Interviewer: The site's most distinctive residue is a phenylalanine, the middle one of three in a row on a loop. The target is a C-type lectin domain-containing protein from Perciformes, possibly just one domain of it.

Its sequence is MQEFGRAAKSEGSGLIEKKCLSLKGNLASVHSIEEYEFIQKLITQQSHGNPMTWIGGTDCQKNNIWFWSDGRPFFFTFWCAGEPNNAGGNQGCLRMNYGEHHCWDDFQCSHKLPSVCARNL

The starting design, a 91-residue minibinder, is VNLDFKKAKTSREARAALREAAEIFERILARLPRRDSRDYLLFEGSLSQIRSVLRTTSEDDDDADEEYREERLAFFQGQFERAVRAYEAAQ

Predicted complex (target, then binder):
């Protein structure tokens, strides 16, 4: 069972990963639509909206090969139509709540967004 | 629809099951009225992942991590069952 925690302060994905690790967790990984919807509800309850938010997906090691930073298998996906598109060749991080349908997009890891961390209980 | 991934013991059998699932996902997606709905994105994502597995594996690749392959098949079984239930409910 995982415990999720939202950080409202906008940071780059790399700094947020360090913060999640200091809390004995990682940026969140998502493995089902039910888990994704739980994370979305957490965000809505705390922010009163659906802001774009960092979670732990990355393809920085090899373009178009996605991993969760917590090492869990990257089987479940919820990419928005046409994503990931790696526009500009420097979009190796995964943001959730993108667009009208609040799905996934790839984006520049240095961009500042709020985040969700997860840890095992 | 009667597809059971747990019966697939070899890479050849797993790939055959995934090919059949892909065809069924394609038919389900063609029937969904909105291409930006949550269900559409879910099932398109599963189909895309199945196609990636078929592209990156071979029928004789049985010396890969068996536990990982079983975990992957179990995941696709769940996604497939969800898609079939959604399709049947829409009939």

How do they meet?

Designer: Every structure and binding effect here is computed, not measured. That phenylalanine is the target's F75, and the binder's third helix lies against it. The second helix covers the target's I33, F76 and F78, while the binder's loop residue D36 hydrogen-bonds to the target's H101.

Interviewer: Take Q77E, in the third helix, where the glutamine makes no lasting contact with the target. Is predicted binding gained or reduced?

Designer: Neither; it's about the same. The glutamate also stays clear of the target, so its charge probably has little to act on. The starting sequence remains the working design.

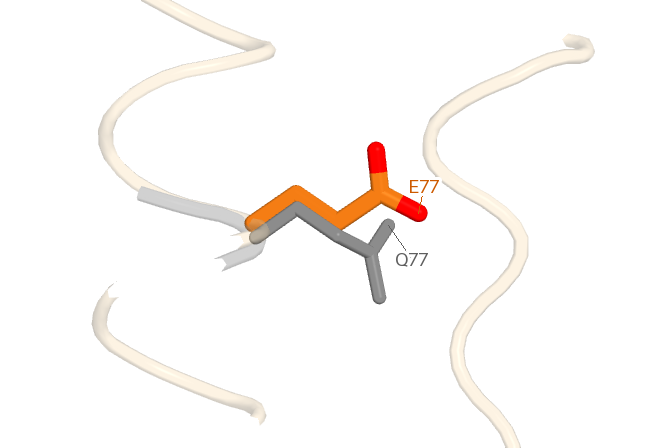
Q77E, with no target residue near enough to draw; close-ups show the old side chain in gray, the new in orange and target residues in blue. Here and below, any dashes link polar atoms that lie close in one sampled model; the text goes by what most predictions agree on, which may be fewer bonds.

Interviewer: In L41I+E71A+R72S+R82Y, the old leucine rests on the target's F78 and C103, E71 and R72 lie against its F75, and R82 forms a salt bridge with its E34. Might this mutant be expected to bind more poorly?

Designer: Yes, poorer binding is expected, so it is dropped. I41 keeps the target's F78 but trades C103 for H101. S72 still meets the target's F75, A71 only grazes it, and Y82 brushes I33 and E34 without the salt bridge. Any of these changes could contribute.

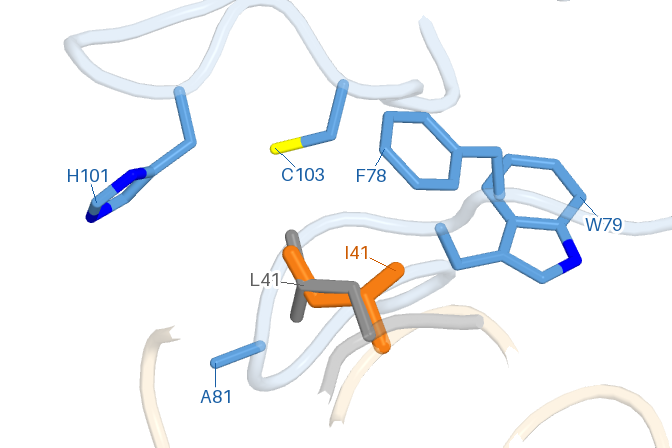
L41I with the target's F78, W79, A81, H101 and C103.

Interviewer: R38, in the second helix, lies across the target's I33 and F78 and pairs with its E37. Would ordering R38N give me a better binder?

Designer: No, a worse one by prediction, so R38 stays. Asparagine retains only F78. It is short and neutral, and presumably cannot replace an arginine whose stem covers nonpolar surface while its tip reaches an acid.

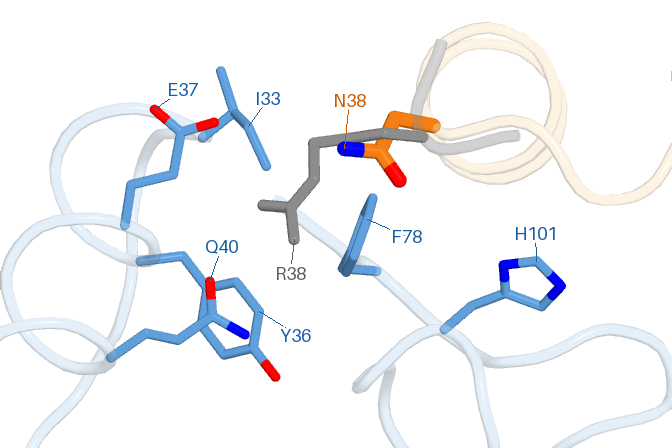
R38N with the target's I33, E37, F78 and H101.

Interviewer: E71 sits against the target's F75. Is modelled binding gained or reduced with E71K?

Designer: Neither, and the edit isn't kept. Lysine only skims the ring. Reversing the charge matters little, which suggests that the acid itself is dispensable.

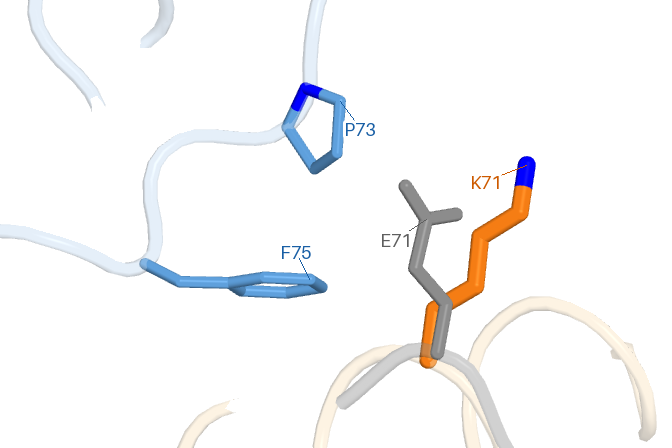
E71K with the target's P73 and F75.

Interviewer: Q79, in the third helix, just brushes the target's F76. Might Q79E be expected to bind more poorly?

Designer: No; it should bind better, and it joins the working design. Glutamate brushes that ring just as lightly, so the contacts don't explain the gain.

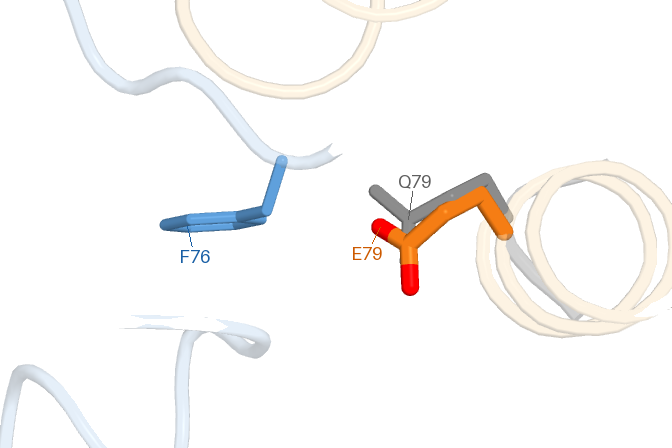
Q79E with the target's F76.

Interviewer: The binder's loop residue R34 has no stable partner on the target. Would ordering R34K give me a better binder?

Designer: No, the prediction is an equivalent one, so R34 stays. Lysine finds no partner either, and it preserves the positive charge, so probably little changes.

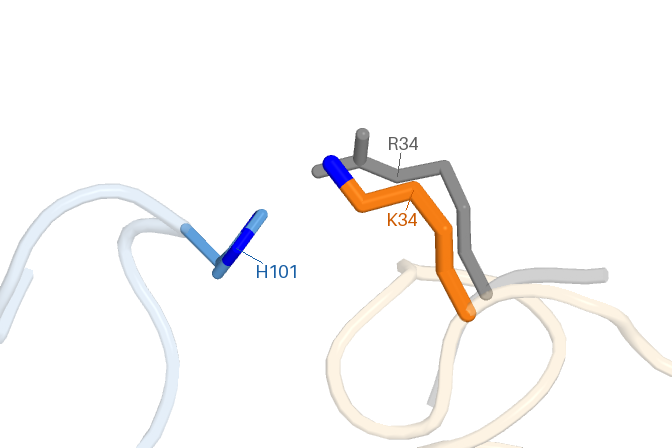
R34K with the target's H101.

Interviewer: Back to E71, against the target's F75. Is predicted binding gained or reduced with E71V?

Designer: Greatly reduced, and the edit is discarded. The mutant has no reliable placement on the target, so I can't describe its contacts. Glutamate and lysine are both flexible and comfortable in helices. Valine branches next to the backbone and may disturb the helix or its fit.

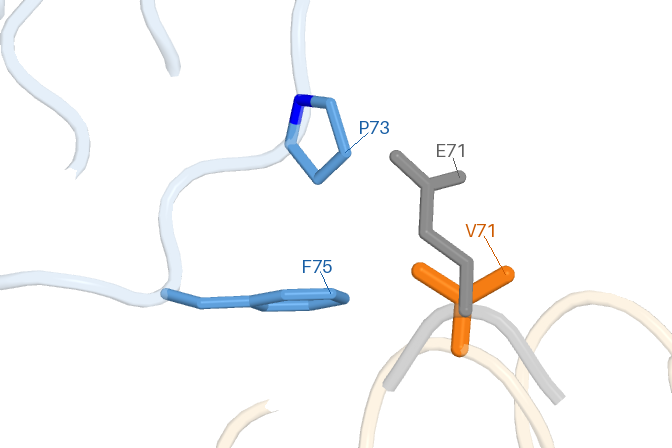
E71V with the target's P73 and F75.

Interviewer: The binder has its own F75, nestled against the target's F75 and F76. Might F75H be expected to bind more poorly?

Designer: Yes, weaker binding is expected, so phenylalanine stays. Histidine meets both rings, but the binder shifts. Its D36 stops packing against the target's H101, and its R82 loses the salt bridge to E34. A smaller, more polar ring probably seats less well in this aromatic patch.

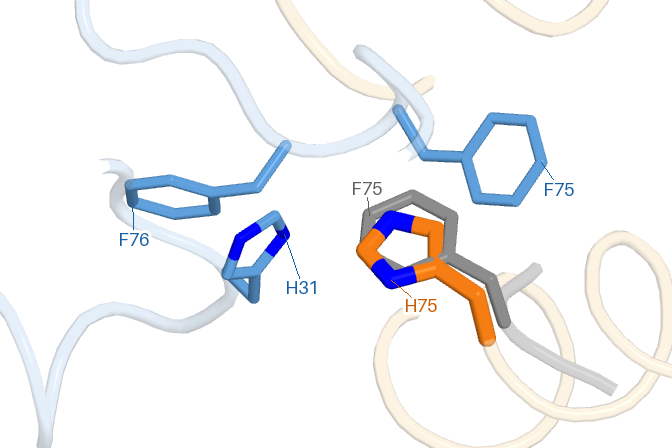
The binder's F75H with the target's H31, F75 and F76.

Interviewer: S48, in the second helix, makes no consistent contact. Would ordering S48R give me a better binder?

Designer: Yes, a better one is predicted, and the working design now carries Q79E+S48R. Arginine hydrogen-bonds to the backbone of the target's E83. Its length plausibly lets it reach a loop that serine cannot.

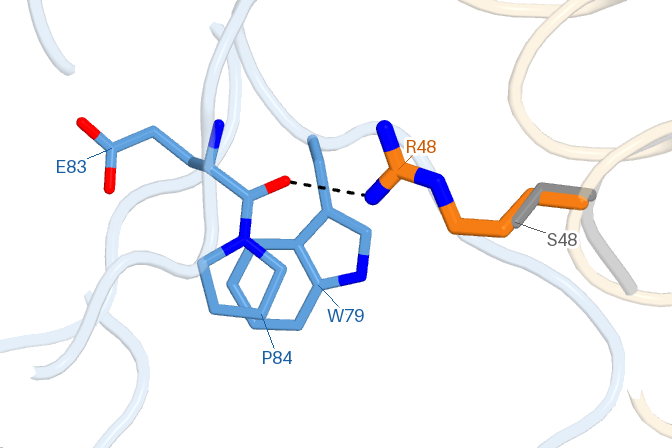
S48R with the target's W79, E83 and P84.

Interviewer: Y68, in the third helix, now leans on the target's P73 and F75. Is computed binding gained or reduced with Y68R?

Designer: Reduced, so Y68 stays in the working design. Arginine makes only glancing contact with both, and the binder's D36 loses its hydrogen bond to the target's H101. With these neighbors, at least, a flat ring seems to cover the proline and phenylalanine better.

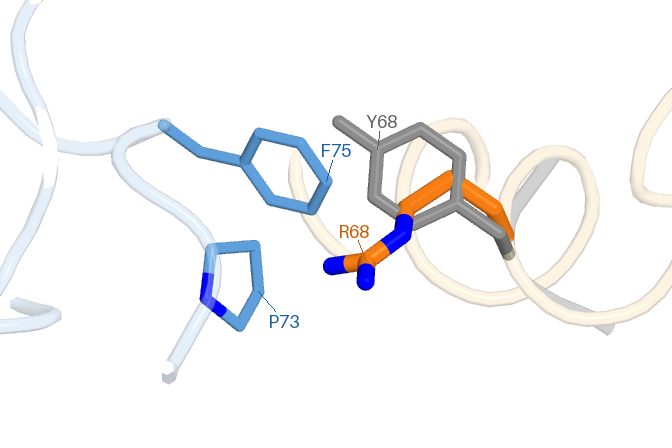
Y68R with the target's P73 and F75.

Interviewer: Consider R27E+L42E+R48A+Y68F. R27, in the first helix, has no regular target contact. L42 sits among the target's I33, F76 and F78, R48 bonds to its E83 backbone, and Y68 leans on its P73 and F75. Might this mutant be expected to bind more poorly?

Designer: Yes, far more poorly by prediction, and it is set aside. No trustworthy binding arrangement emerges. I suspect L42E, because burying a charge among nonpolar side chains is costly, but the edits aren't tested separately.

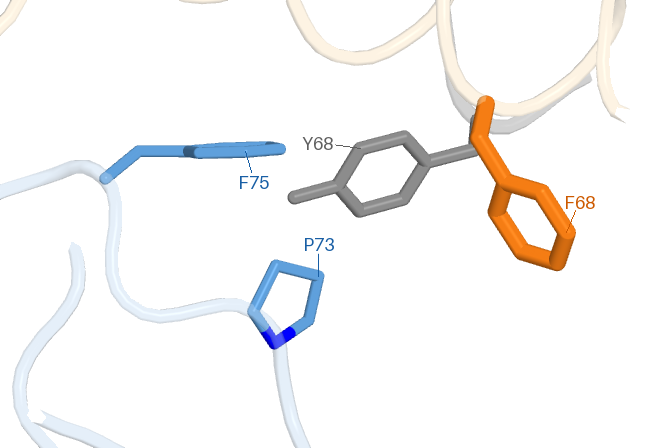
Y68F with the target's P73 and F75, the mutant overlaid on the earlier design's pose.

Interviewer: In E44A+Y68R+R72A+F80L, the old E44 and F80 have no lasting target contact. Y68 rests on the target's P73 and F75, and R72 on that same F75. Would ordering it give me a better binder?

Designer: Yes, it is predicted to be better, and all four edits enter the working design. A44 and L80 stay off the target. R68 grazes the target's F75, A72 packs against it, and the binder's F76 now joins in. Meanwhile, the binder's R48 and Q49 lose their hydrogen bonds to the backbone of the target's E83 and F75, respectively.

Y68R is unfavorable alone, so either its companions outweigh it or they change its setting. Perhaps A72 makes room around the target's ring and removes a like charge one turn from R68, but no single edit can take the credit.

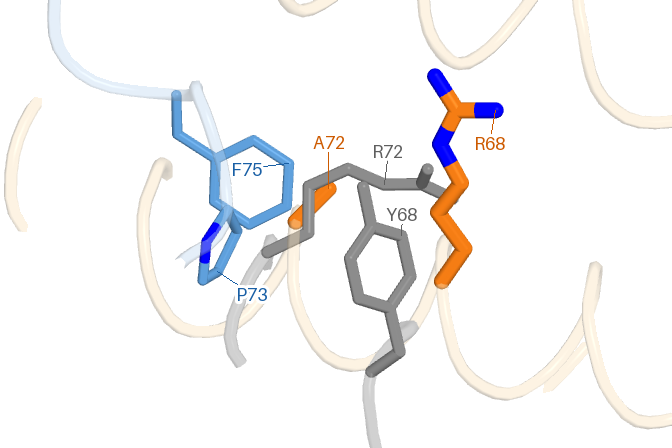
Y68R+R72A with the target's P73 and F75.

Interviewer: S52, in the second helix, has no steady hold on the target. Is predicted binding gained or reduced with S52V?

Designer: Neither, so serine stays. Valine brushes the target's I65, and the binder's Q49 gains packing against the target's F74. These additions are apparently too marginal to matter.

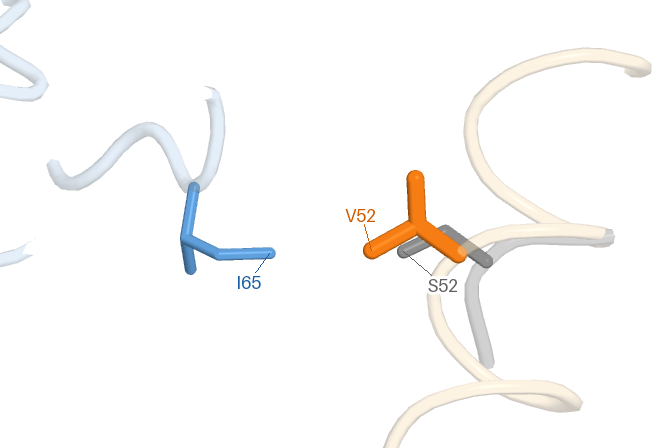
S52V with the target's I65.

Interviewer: Take R38F+L42F+R48M+A72F. R38 and L42 share the target's I33 and F78, with R38 also pairing with E37 and L42 touching F76. R48 now only skims the target's T77, W79 and E83, and A72 sits against its F75. Might this mutant be expected to bind more poorly?

Designer: Yes, much poorer binding is expected, and none of it is kept. The model can't place it with confidence. Phenylalanine cannot form R38's salt bridge, and the added rings may crowd the interface, though the individual effects are unknown.

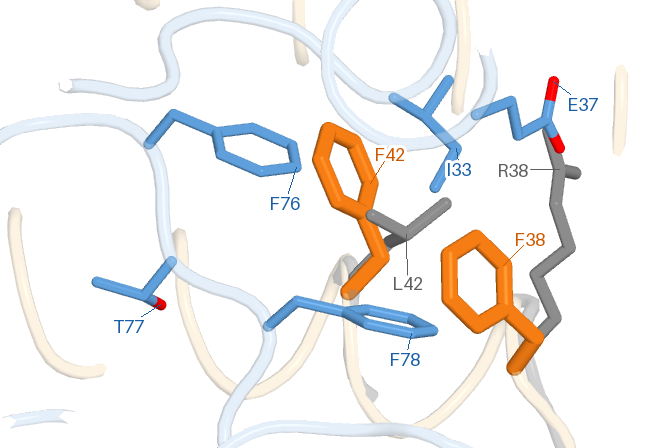
R38F+L42F with the target's I33, E37, F76, T77 and F78, the mutant overlaid on the earlier design's pose.

Interviewer: A72R+F75Y+F76Y+E79L lies wholly in the third helix. The binder's A72, F75 and F76 all contact the target's F75, its F75 also meets the target's F76, and E79 brushes that ring too. Would ordering this give me a better binder?

Designer: No, a far worse one is predicted, with no dependable bound position, so the working design stands. The tyrosine hydroxyls may be hard to accommodate among the rings. The mutant also undoes R72A and replaces the favorable E79, so the cause is unresolved.

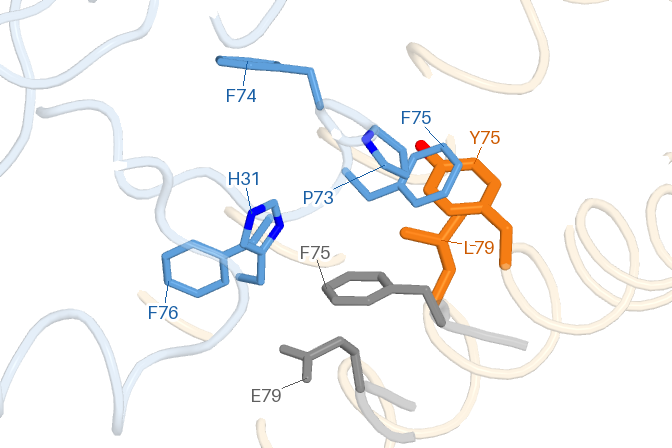
The binder's F75Y+E79L with the target's H31, P73, F74, F75 and F76, the mutant overlaid on the earlier design's pose.

Interviewer: D60, in a binder loop, makes no sustained target contact. Is modelled binding gained or reduced with D60E?

Designer: Neither, and D60 stays. Glutamate is also away from the target, where a slightly longer acid presumably makes little difference.

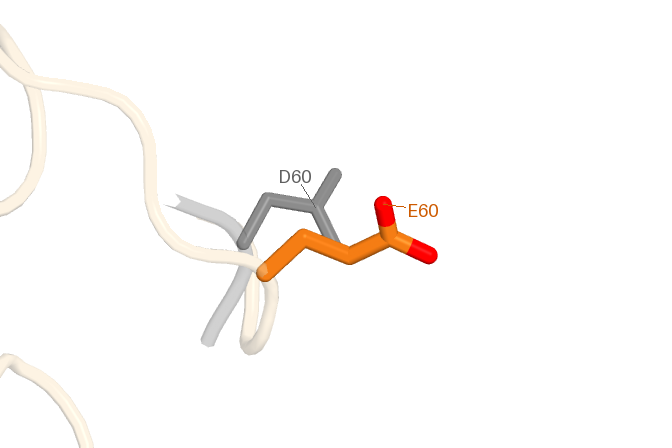
D60E, with no target residue near enough to draw.

Interviewer: Which design is best overall?

Designer: The one carrying E44A+S48R+Y68R+R72A+Q79E+F80L. Its predicted binding is far better than the starting design's, and its interface is modelled with confidence.

Its sequence is VNLDFKKAKTSREARAALREAAEIFERILARLPRRDSRDYLLFAGSLRQIRSVLRTTSEDDDDADEERREEALAFFQGELERAVRAYEAAQ

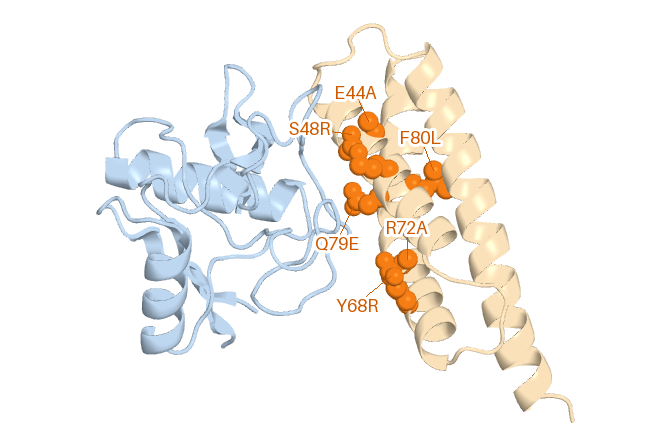
The final complex, with the target pale blue, the binder pale orange and side chains that differ from the start as orange spheres.

Interviewer: So what does this target want from a binder?

Designer: The predictions favor nonpolar cover for its aromatic loop. The binder's F75 meets the target's F75 and F76, supported by the binder's F76, a small A72 and a flexible side chain at 71. On the second helix, L42 covers the target's I33, F76 and F78, and L41 covers its F78, C80, A81 and C103, although neither leucine is tested alone.

Around that core, the models favor a long, positive R38 reaching the target's E37. They retain the binder's R82 paired with the target's E34, D36 bonded to H101, and Q49 bonded to the F74 backbone. They also prefer glutamate to glutamine at binder position 79 and arginine to serine at 48, though the latter's hydrogen bond doesn't persist.

They disfavor asparagine at binder position 38, valine at 71 and histidine at 75. With less certainty, since those edits come in groups, they warn against a charge at 42 and against loading the interface with extra rings or hydroxyls. Position 68 has to be judged together with its neighbors.